Client: What are the two sequences?

Consultant: The target is a putative ATP-dependent zinc protease domain-containing protein from Flavobacteriales, possibly just one domain: MMKRIIGGSDRIDFPELELENVEARIDSGAKSSSIRASYIKETEKEGKKILRFCLLGNRKKTYYFDQYWTREVKSSNGQTQKRFVVKLRVEIFGHKTLTDFTLARRKEMRYPVLLGRRLLRNRYVVDVSKKNLSYDQKKINKDANSNIIS

The starting design is a 78-residue minibinder: NVRYAIVRILKSGFYIEEVDEEEFQRRLANATPIEELDITEERRLEAKELLFAALGGGEFKEVYEYYDNEEYEDEYDQ

Modelled complex:
């Protein structure tokens, strides 16, 4: 069965997190996906650890996860750093997938989300000449449903 | 001066956001009553403590939401 085509970039959703149309680059050079995060703090109460963070610079939406870990991530200059990792449910082409995201603090990220090989493997073939294939399909489906109602 | 908040219960944690009254009423009208949600009192108390930590002290009216992912096939990366 042929894998679905995904472009070099897209706009994707995290429905549980109420984040829609988030700009993402498809990054076959990275093993793990990443998302720009801020306000990251680990706390502990009564022996239970919880990770607080905000995503995409949005200070109005605060997330508290009790399931997370850390991973070493190598930057483009060869330096390693530890980052927190969480599982986030992402929706692409109408399919929801739970996958690992490292929390990235860097403002120099051109795209706030990078989708890595862990997500892409066995799901997609990347056509770097295309963009927004999932987003465009979502808009077509939304417009079709609106016409049925009217 | 009453403030309004959304508390969404996730499998991996919580999502907390302060909202205005109009959004609160919209969410409340569509919410499953809290007594019908499958959550423990301990989990609810945890959510209230996190609401305080996220938004500061004061009087809040909150609505609890539960994300139901049983309606979709979940895929895990491997």
């Amino acid at each position: 069965m042929m894998k679905r085509i995904i472009g070099g970039s897209d706009r994707i959703d995290f429905p549980e997190l109420e984040l829609e149309n988030v700009e993402a680059r498809i990054d076959s050079g990275a093993k793990s996906s990443s998302i720009r995060a801020s306000y990251i703090k680990e706390t502990e109460k009564e022996g239970k650890k919880i990770l607080r963070f905000c995503l995409l610079g949005n200070r109005k939406k605060t997330y508290y996860f009790d399931q997370y870990w850390t991973r070493e991530v190598k930057s483009s200059n060869g330096q390693t750093q530890k980052r927190f990792v969480v599982k986030l449910r992402v929706e692409i082409f109408g399919h929801k997938t739970l996958t690992d995201f490292t929390l990235a603090r860097r403002k120099e990220m051109r795209y706030p989300v990078l989708l890595g090989r862990r997500l892409l493997r066995n799901r997609y073939v990347v056509d770097v000449s295309k963009k927004n294939l999932s987003y465009d399909q979502k808009k077509i489906n939304k417009d079709a449903n609106s016409n049925i109602i009217s | 001066n009453v403030r309004y908040a959304i508390v969404r219960i996730l499998k991996s944690g919580f999502y907390i956001e302060e909202v205005d009254e109009e959004e609160f009423q919209r969410r409340l009208a569509n919410a499953t009553p809290i007594e019908e949600l499958d959550i423990t009192e301990e989990r609810r108390l945890e959510a209230k403590e996190l609401l305080f930590a996220a938004l500061g002290g004061g009087e809040f009216k909150e609505v609890y939401e539960y994300y139901d992912n049983e309606e979709y096939e979940d895929e895990y990366d491997q």

Client: And the site?

Consultant: The binder's second strand pairs with the target strand around Thr62 and Tyr64. Nearby, the target presents acidic Glu16 and Glu18, hydrophobic Phe65, and basic Lys48 and Lys61. Every structure and binding change here comes from a computational model, not a measurement. Mutations are always in the binder, and each variant is compared with the template, the best design so far.

Client: Is L10I with R27K better, worse or the same?

Consultant: Worse, by prediction. Ile10 still rests against target Glu16 and Phe65, and Lys27 keeps the salt bridge to target Glu18. With the partners unchanged, the contacts don't explain the drop.

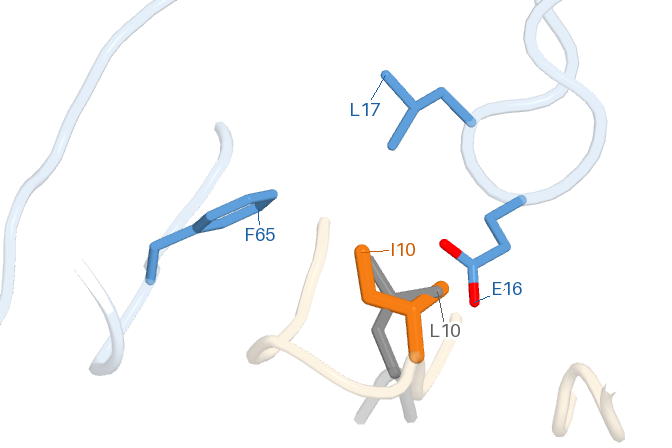
L10I beside target Glu16, Leu17 and Phe65, with the old side chain gray, the new one orange and the target blue. In every panel, a dashed line is a polar contact in that particular model; a bond that most other predictions lack is treated as absent in the text.

Client: I'm thinking about S12N with F14Y. Worth it?

Consultant: Probably, yes; a gain is predicted. Both positions keep their backbone hydrogen bonds, to target Asp66 and Tyr64 respectively, while loop residue 12 moves its packing from target Phe65 to Gln67. Binder Glu18 gains a backbone bond to target Lys60, and binder Asn69 bonds to target Glu16. Longer strand pairing may help, though neither mutation can be credited alone. This becomes the template.

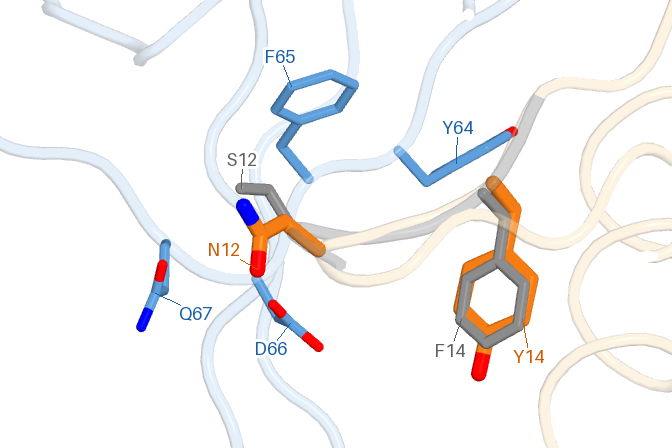
S12N and F14Y with target Tyr64, Phe65, Asp66 and Gln67.

Client: What verdict would you give E17I with E75P?

Consultant: Very unfavourable; predicted binding plunges. Ile17 sheds the like-charge clash with target Glu18 and touches target Lys61 and Tyr63. But Pro75 loses a salt bridge to target Arg123 and a backbone bond to target Leu98, perhaps because proline has no amide hydrogen. The binder also shifts position.

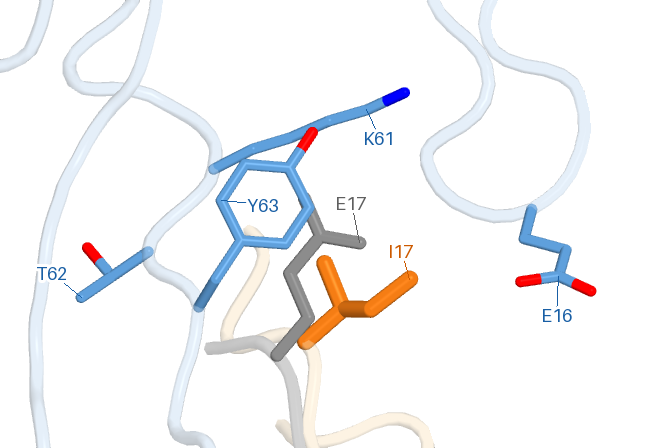
E17I near target Lys61 and Tyr63, with the old binder laid onto the new pose.

Client: If the binder carried R8K, Y15F and L50H, would binding get stronger?

Consultant: No, it is expected to weaken. Lys8 keeps the salt bridge to target Glu18 but loses arginine's packing there, and Phe15 cannot hydrogen-bond to that glutamate. His50, in the second helix, adds target Ile50 to its Tyr64 contact, while binder Glu46 loses its bridge to target Lys48. Any of the three could be responsible.

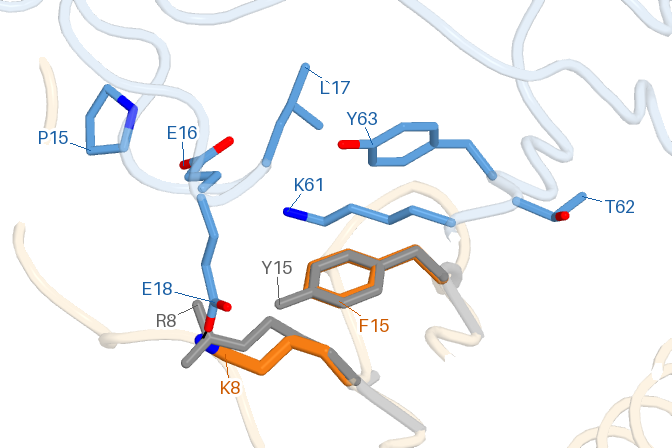
Y15F and R8K near target Leu17, Glu18, Lys61 and Tyr63.

Client: How does T40S with N69Y stack up against the template?

Consultant: Roughly level in the model. Position 40 has no lasting target contact either way. Tyr69 trades a hydrogen bond to target Glu16 for packing against target Glu16, Arg89 and Lys96, plausibly an even exchange.

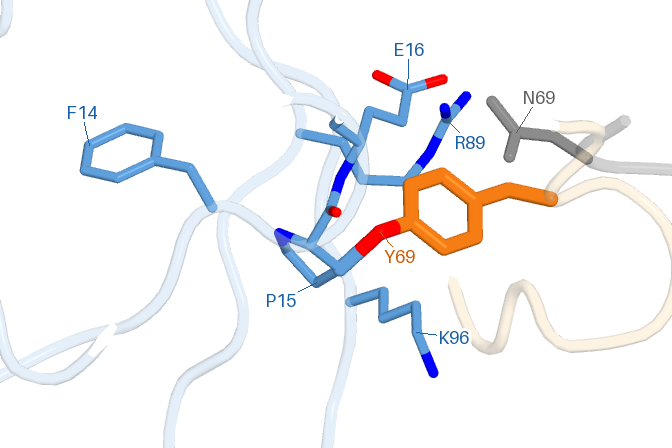
N69Y with target Glu16, Arg89 and Lys96.

Client: Is Y15F with N69Y better, worse or the same?

Consultant: About the same, as computed. Phe15 loses the hydroxyl's bond to target Glu18, but its ring lies against target Leu17, Glu18, Lys61 and Tyr63. Tyr69 again reaches target Arg89 and Lys96. The hydroxyl at 15 looks dispensable.

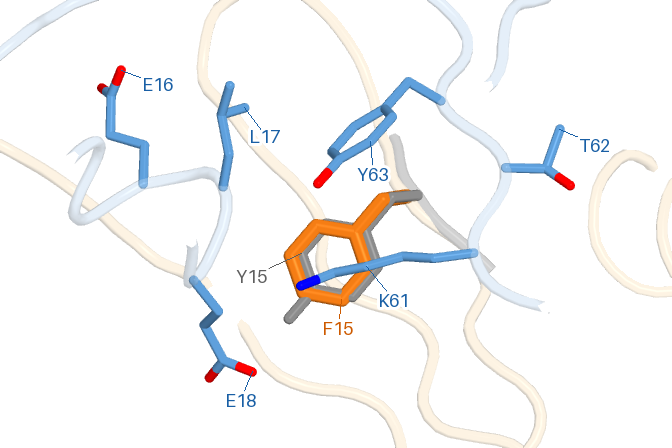
Y15F among target Leu17, Glu18, Lys61 and Tyr63.

Client: Is E17D with N69R worth making?

Consultant: Probably not; a steep fall is predicted. The shorter Asp17 forms a salt bridge with target Lys61, though it stays near the like charge of target Glu18. Arg69 loses the bond to target Glu16 and finds no stable partner, perhaps deterred by the target's basic Arg89 and Lys96.

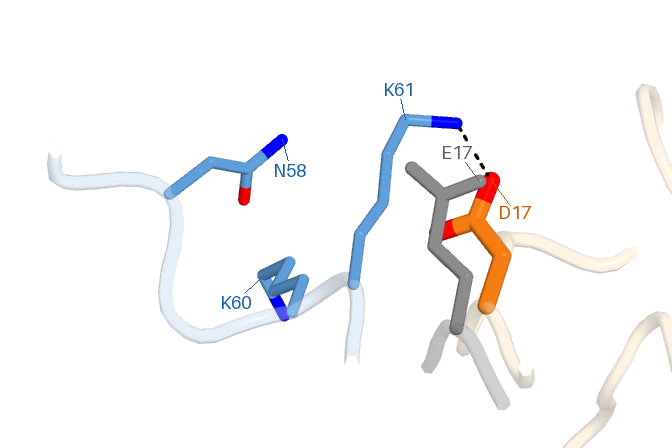
E17D near target Asn58, Lys60 and Lys61.

Client: Your verdict on Y15F, L28K and N69Y?

Consultant: Neutral; modelled binding is flat. Phe15 fills the same niche as before, and Tyr69 leans on target Arg89 instead of bonding to Glu16. Position 28, in the first helix, stays clear of the target, so its new charge probably matters little.

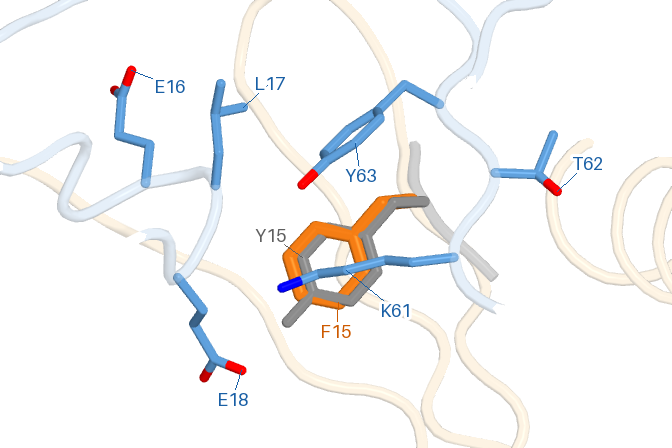
Y15F against target Leu17, Glu18, Lys61 and Tyr63.

Client: Would E49M with N69G strengthen binding?

Consultant: No, it is predicted to weaken greatly. Met49 touches target Lys45 but cannot keep glutamate's salt bridge to it. Gly69 has no side chain to offer target Glu16, and may loosen the loop. The backbone bond from binder Glu18 to target Lys60 also goes.

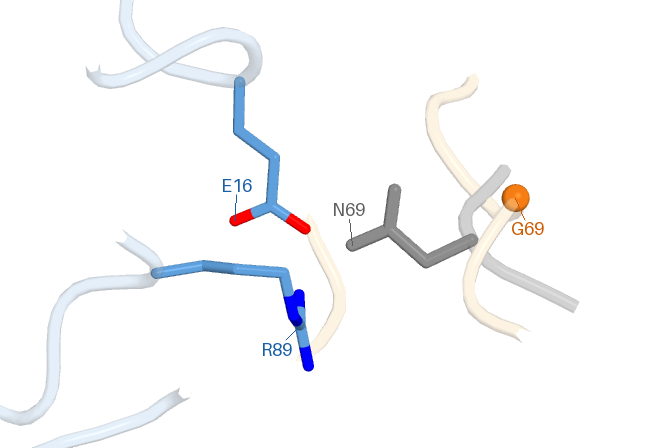
N69G near target Glu16 and Arg89.

Client: How does the variant with I16L, E46N and N69R compare?

Consultant: Far behind, by prediction. Leu16 keeps its backbone bond to target Thr62 but no longer packs against Tyr64. Neutral Asn46 gives up the bridge to target Lys48, although binder Glu42 picks it up. Arg69 touches target Glu16 but sits close to positive Arg89. Each could contribute.

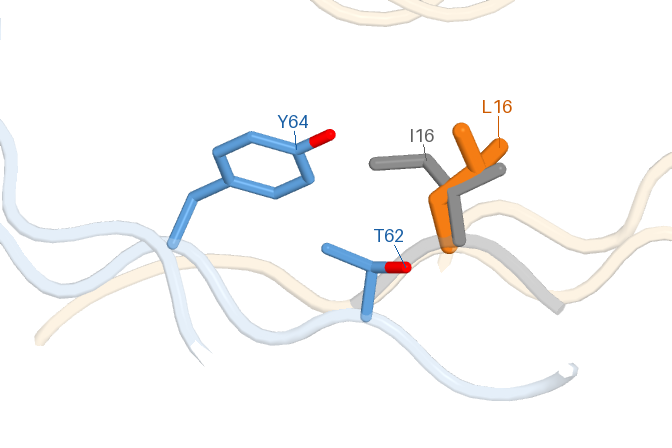
I16L with target Thr62 and Tyr64.

Client: Are L10G, N12S and R43Q together better, worse or the same?

Consultant: Much worse in the model, and the binder docks differently. Gly10 loses contact with target Glu16 and Phe65, while Ser12 leaves target Asp66 and Gln67 and only grazes Leu98. Position 43 has no stable contact before or after. Removing leucine may cost the binder a hydrophobic anchor.

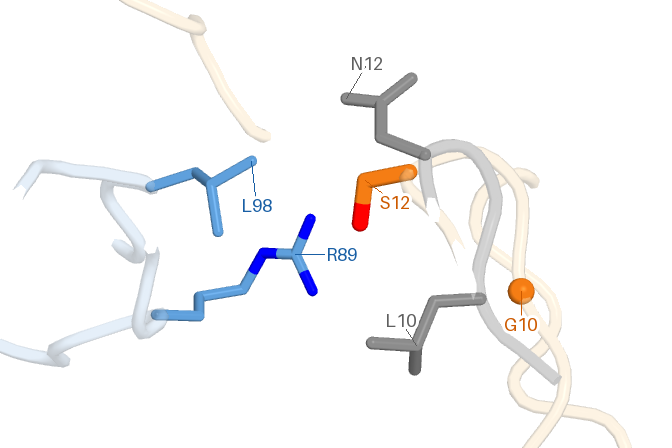
N12S and L10G with target Arg89 and Leu98, the old binder laid onto the new pose.

Client: What about L10F with R27I? Worth it?

Consultant: Probably not; predicted binding falls sharply. Phe10 keeps leucine's partners and adds target Leu17, but Ile27 cannot form arginine's salt bridge to target Glu18. The lost charge, an oversized ring, or both may be at fault.

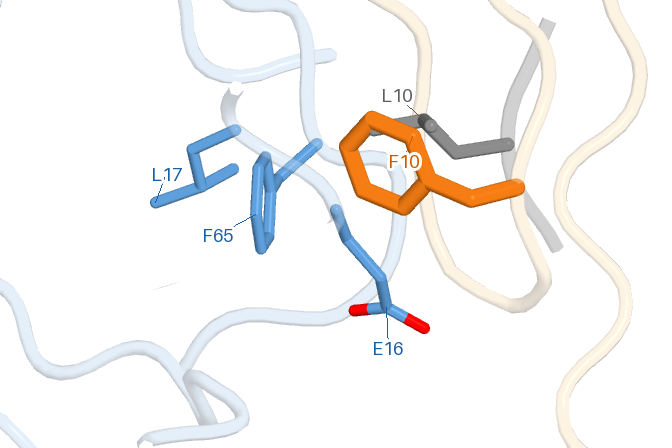
L10F with target Glu16, Leu17 and Phe65.

Client: What is the verdict on N12S, Y14V and D77N?

Consultant: Neutral, with little change expected. Yet the pose shifts: positions 12 and 14 lose their backbone bonds to target Asp66 and Tyr64, and Asn77 leaves target Thr99 and Arg118. New contacts, including binder Arg3 to target Tyr64, may compensate, but they don't clearly explain the tie.

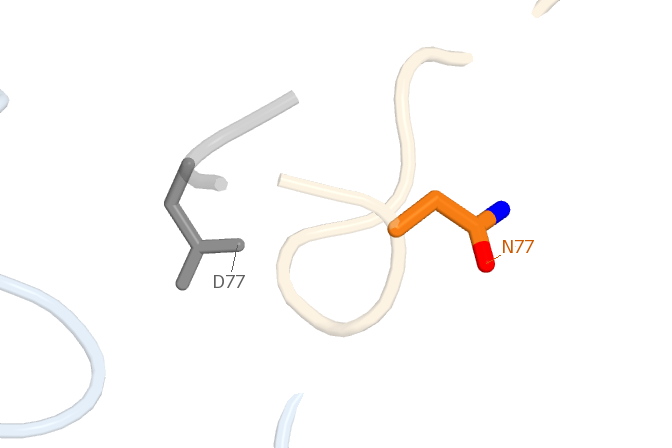
D77N, with the old binder laid onto the new pose and no target residue close enough to draw.

Client: If the binder carried I16R and E17P, would it bind more strongly?

Consultant: No, predicted binding collapses. The model cannot place this binder reliably, so the new contacts are unknown. Ile16 pairs with target Thr62 and packs against Tyr64 in the template, where Glu17 touches target Lys61. Proline probably distorts this strand, and arginine may suit the basic surroundings poorly.

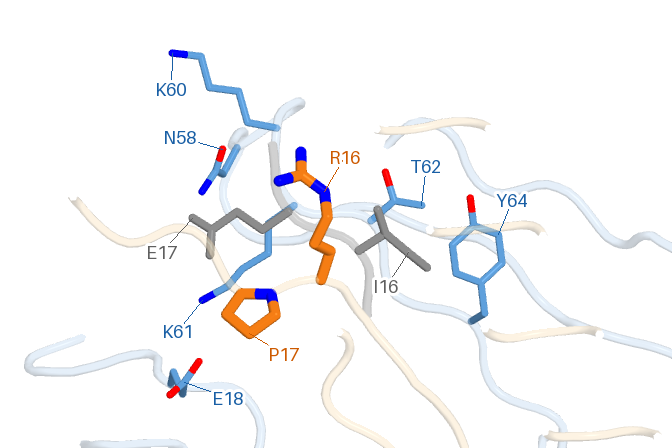
I16R and E17P with target Lys61, Thr62 and Tyr64.

Client: How do Y15F, A53E and E70S stack up?

Consultant: Ahead, by prediction. Where Ala53 only brushes target Tyr64, Glu53 packs against it, hydrogen-bonds to it and forms a salt bridge with target Arg52. Phe15 keeps its niche, and position 70 stays off the target. Since Y15F appears in level variants, A53E is the likeliest contributor, though it isn't tested alone. All three enter the template.

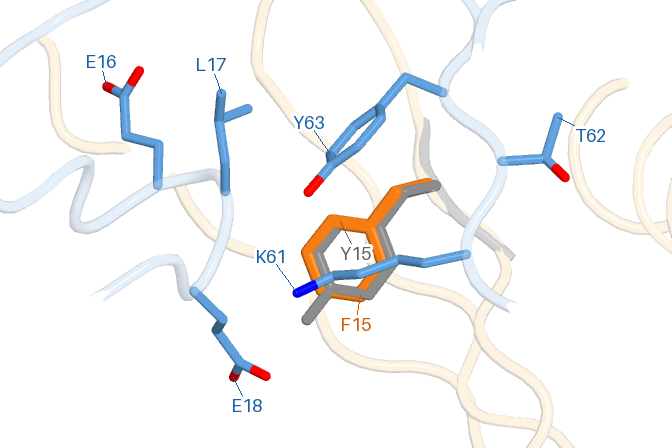
Y15F beside target Leu17, Glu18, Lys61 and Tyr63.

Client: On that template, is R8K with L50H better, worse or the same?

Consultant: Far worse, as modelled. Lys8 again keeps its bridge to target Glu18 without the packing. His50 touches target Ile50 and Tyr64, but binder Glu53 and Ala54 lose their hold on that tyrosine. The polar ring may unsettle how the helix sits.

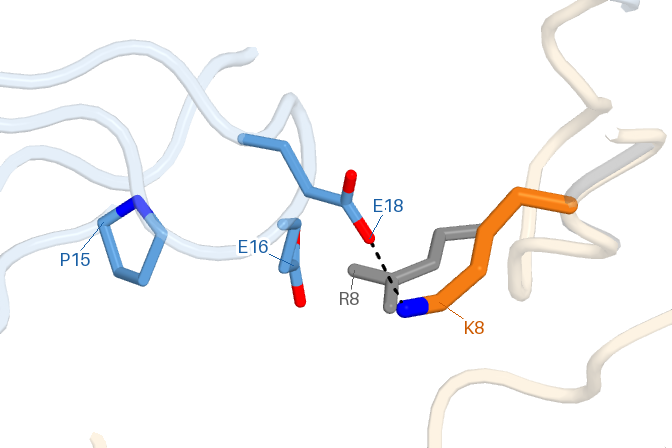
R8K near target Pro15, Glu16 and Glu18.

Client: I'm considering E18D, L50H and N69Y. Worth it?

Consultant: Probably not; a decline is predicted. Binder Asp18 keeps both the backbone bond and the salt bridge to target Lys60, and Tyr69 adds a hydrogen bond to target Glu16. His50 again reaches target Ile50, while the bridges from binder Glu46 to target Lys48 and binder Glu17 to target Lys61 vanish. Suspicion of L50H grows, since R8K is absent here.

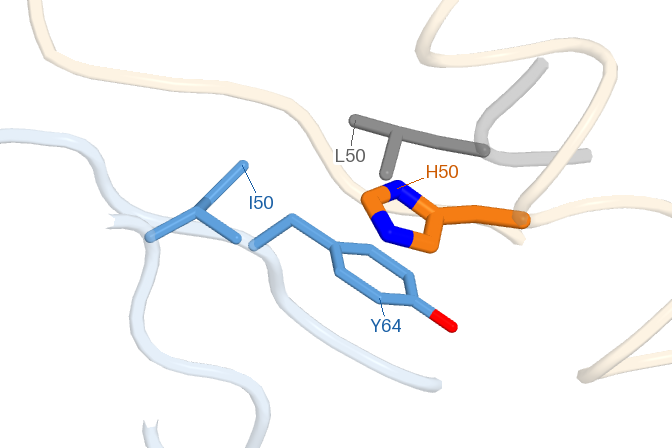
L50H with target Ile50 and Tyr64.

Client: And your verdict on R8K, E18D and L50H?

Consultant: Unfavourable; computed binding goes down. Lys8 and His50 make their earlier contacts, and binder Asp18 keeps its backbone bond to target Lys60 but loses the salt bridge. The contacts don't explain why the drop is smaller than with R8K and L50H alone.

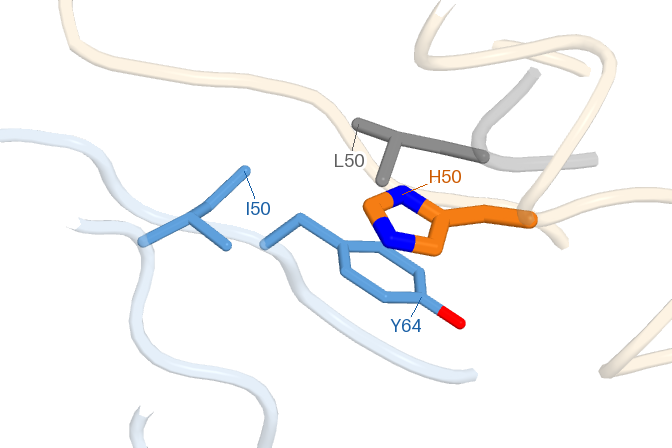
L50H against target Ile50 and Tyr64.

Client: Would I6V, L10G and F15Y strengthen binding?

Consultant: No, a large loss is expected. Position 6 stays off the target, and Tyr15 regains its bond to target Glu18 while leaving Lys61. Gly10 again abandons target Glu16 and Phe65. That is the likeliest cause, since either ring seems acceptable at 15.

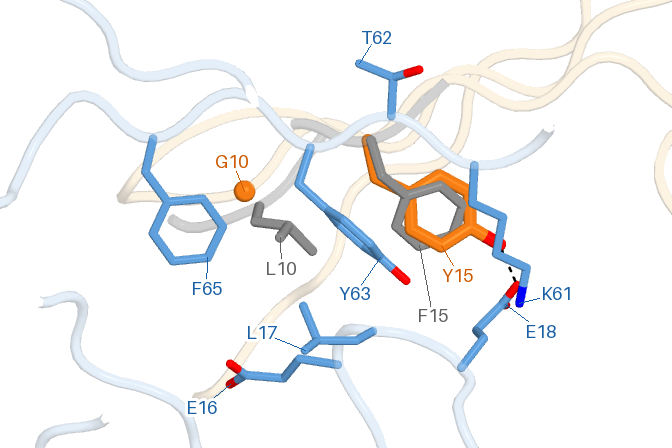
F15Y and L10G near target Glu16, Glu18, Tyr63 and Phe65.

Client: Which design is best overall?

Consultant: The one carrying S12N, F14Y, Y15F, A53E and E70S, predicted to bind far better than the start, with a confidently modelled interface: NVRYAIVRILKNGYFIEEVDEEEFQRRLANATPIEELDITEERRLEAKELLFEALGGGEFKEVYEYYDNSEYEDEYDQ

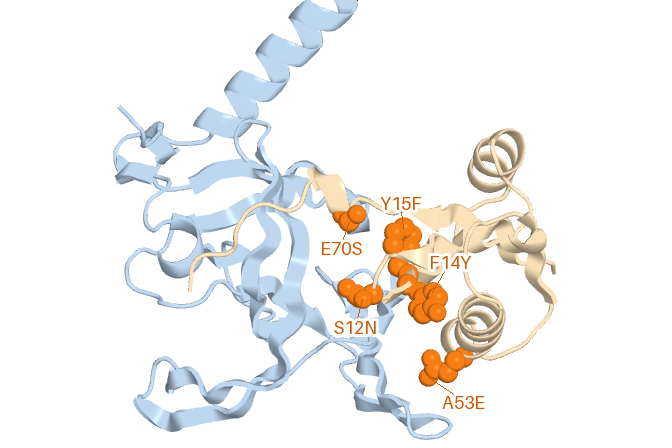
The final complex, target pale blue and binder pale orange, with side chains that differ from the start as orange spheres.

Client: So what does this target want from a binder?

Consultant: The predictions favor backbone pairing from binder positions 12, 14, 16 and 18 to target Asp66, Tyr64, Thr62 and Lys60, with asparagine at 12 and tyrosine at 14. For packing, they favor binder Leu10 against target Phe65, phenylalanine or tyrosine at 15 against target Leu17 and Tyr63, and binder Ile16 and Leu50 against target Tyr64.

They also favor matched charges: binder Arg8 and Arg27 for target Glu18, and glutamates at 17, 18, 46, 49 and 53 for target Lys61, Lys60, Lys48, Lys45 and Arg52. Position 69 accepts asparagine or tyrosine.

They disfavor variants with glycine at 10 or 69, arginine at 69, histidine at 50, lysine at 8, or proline at 17 or 75. Every variant combines mutations, so these preferences for single positions remain inferences.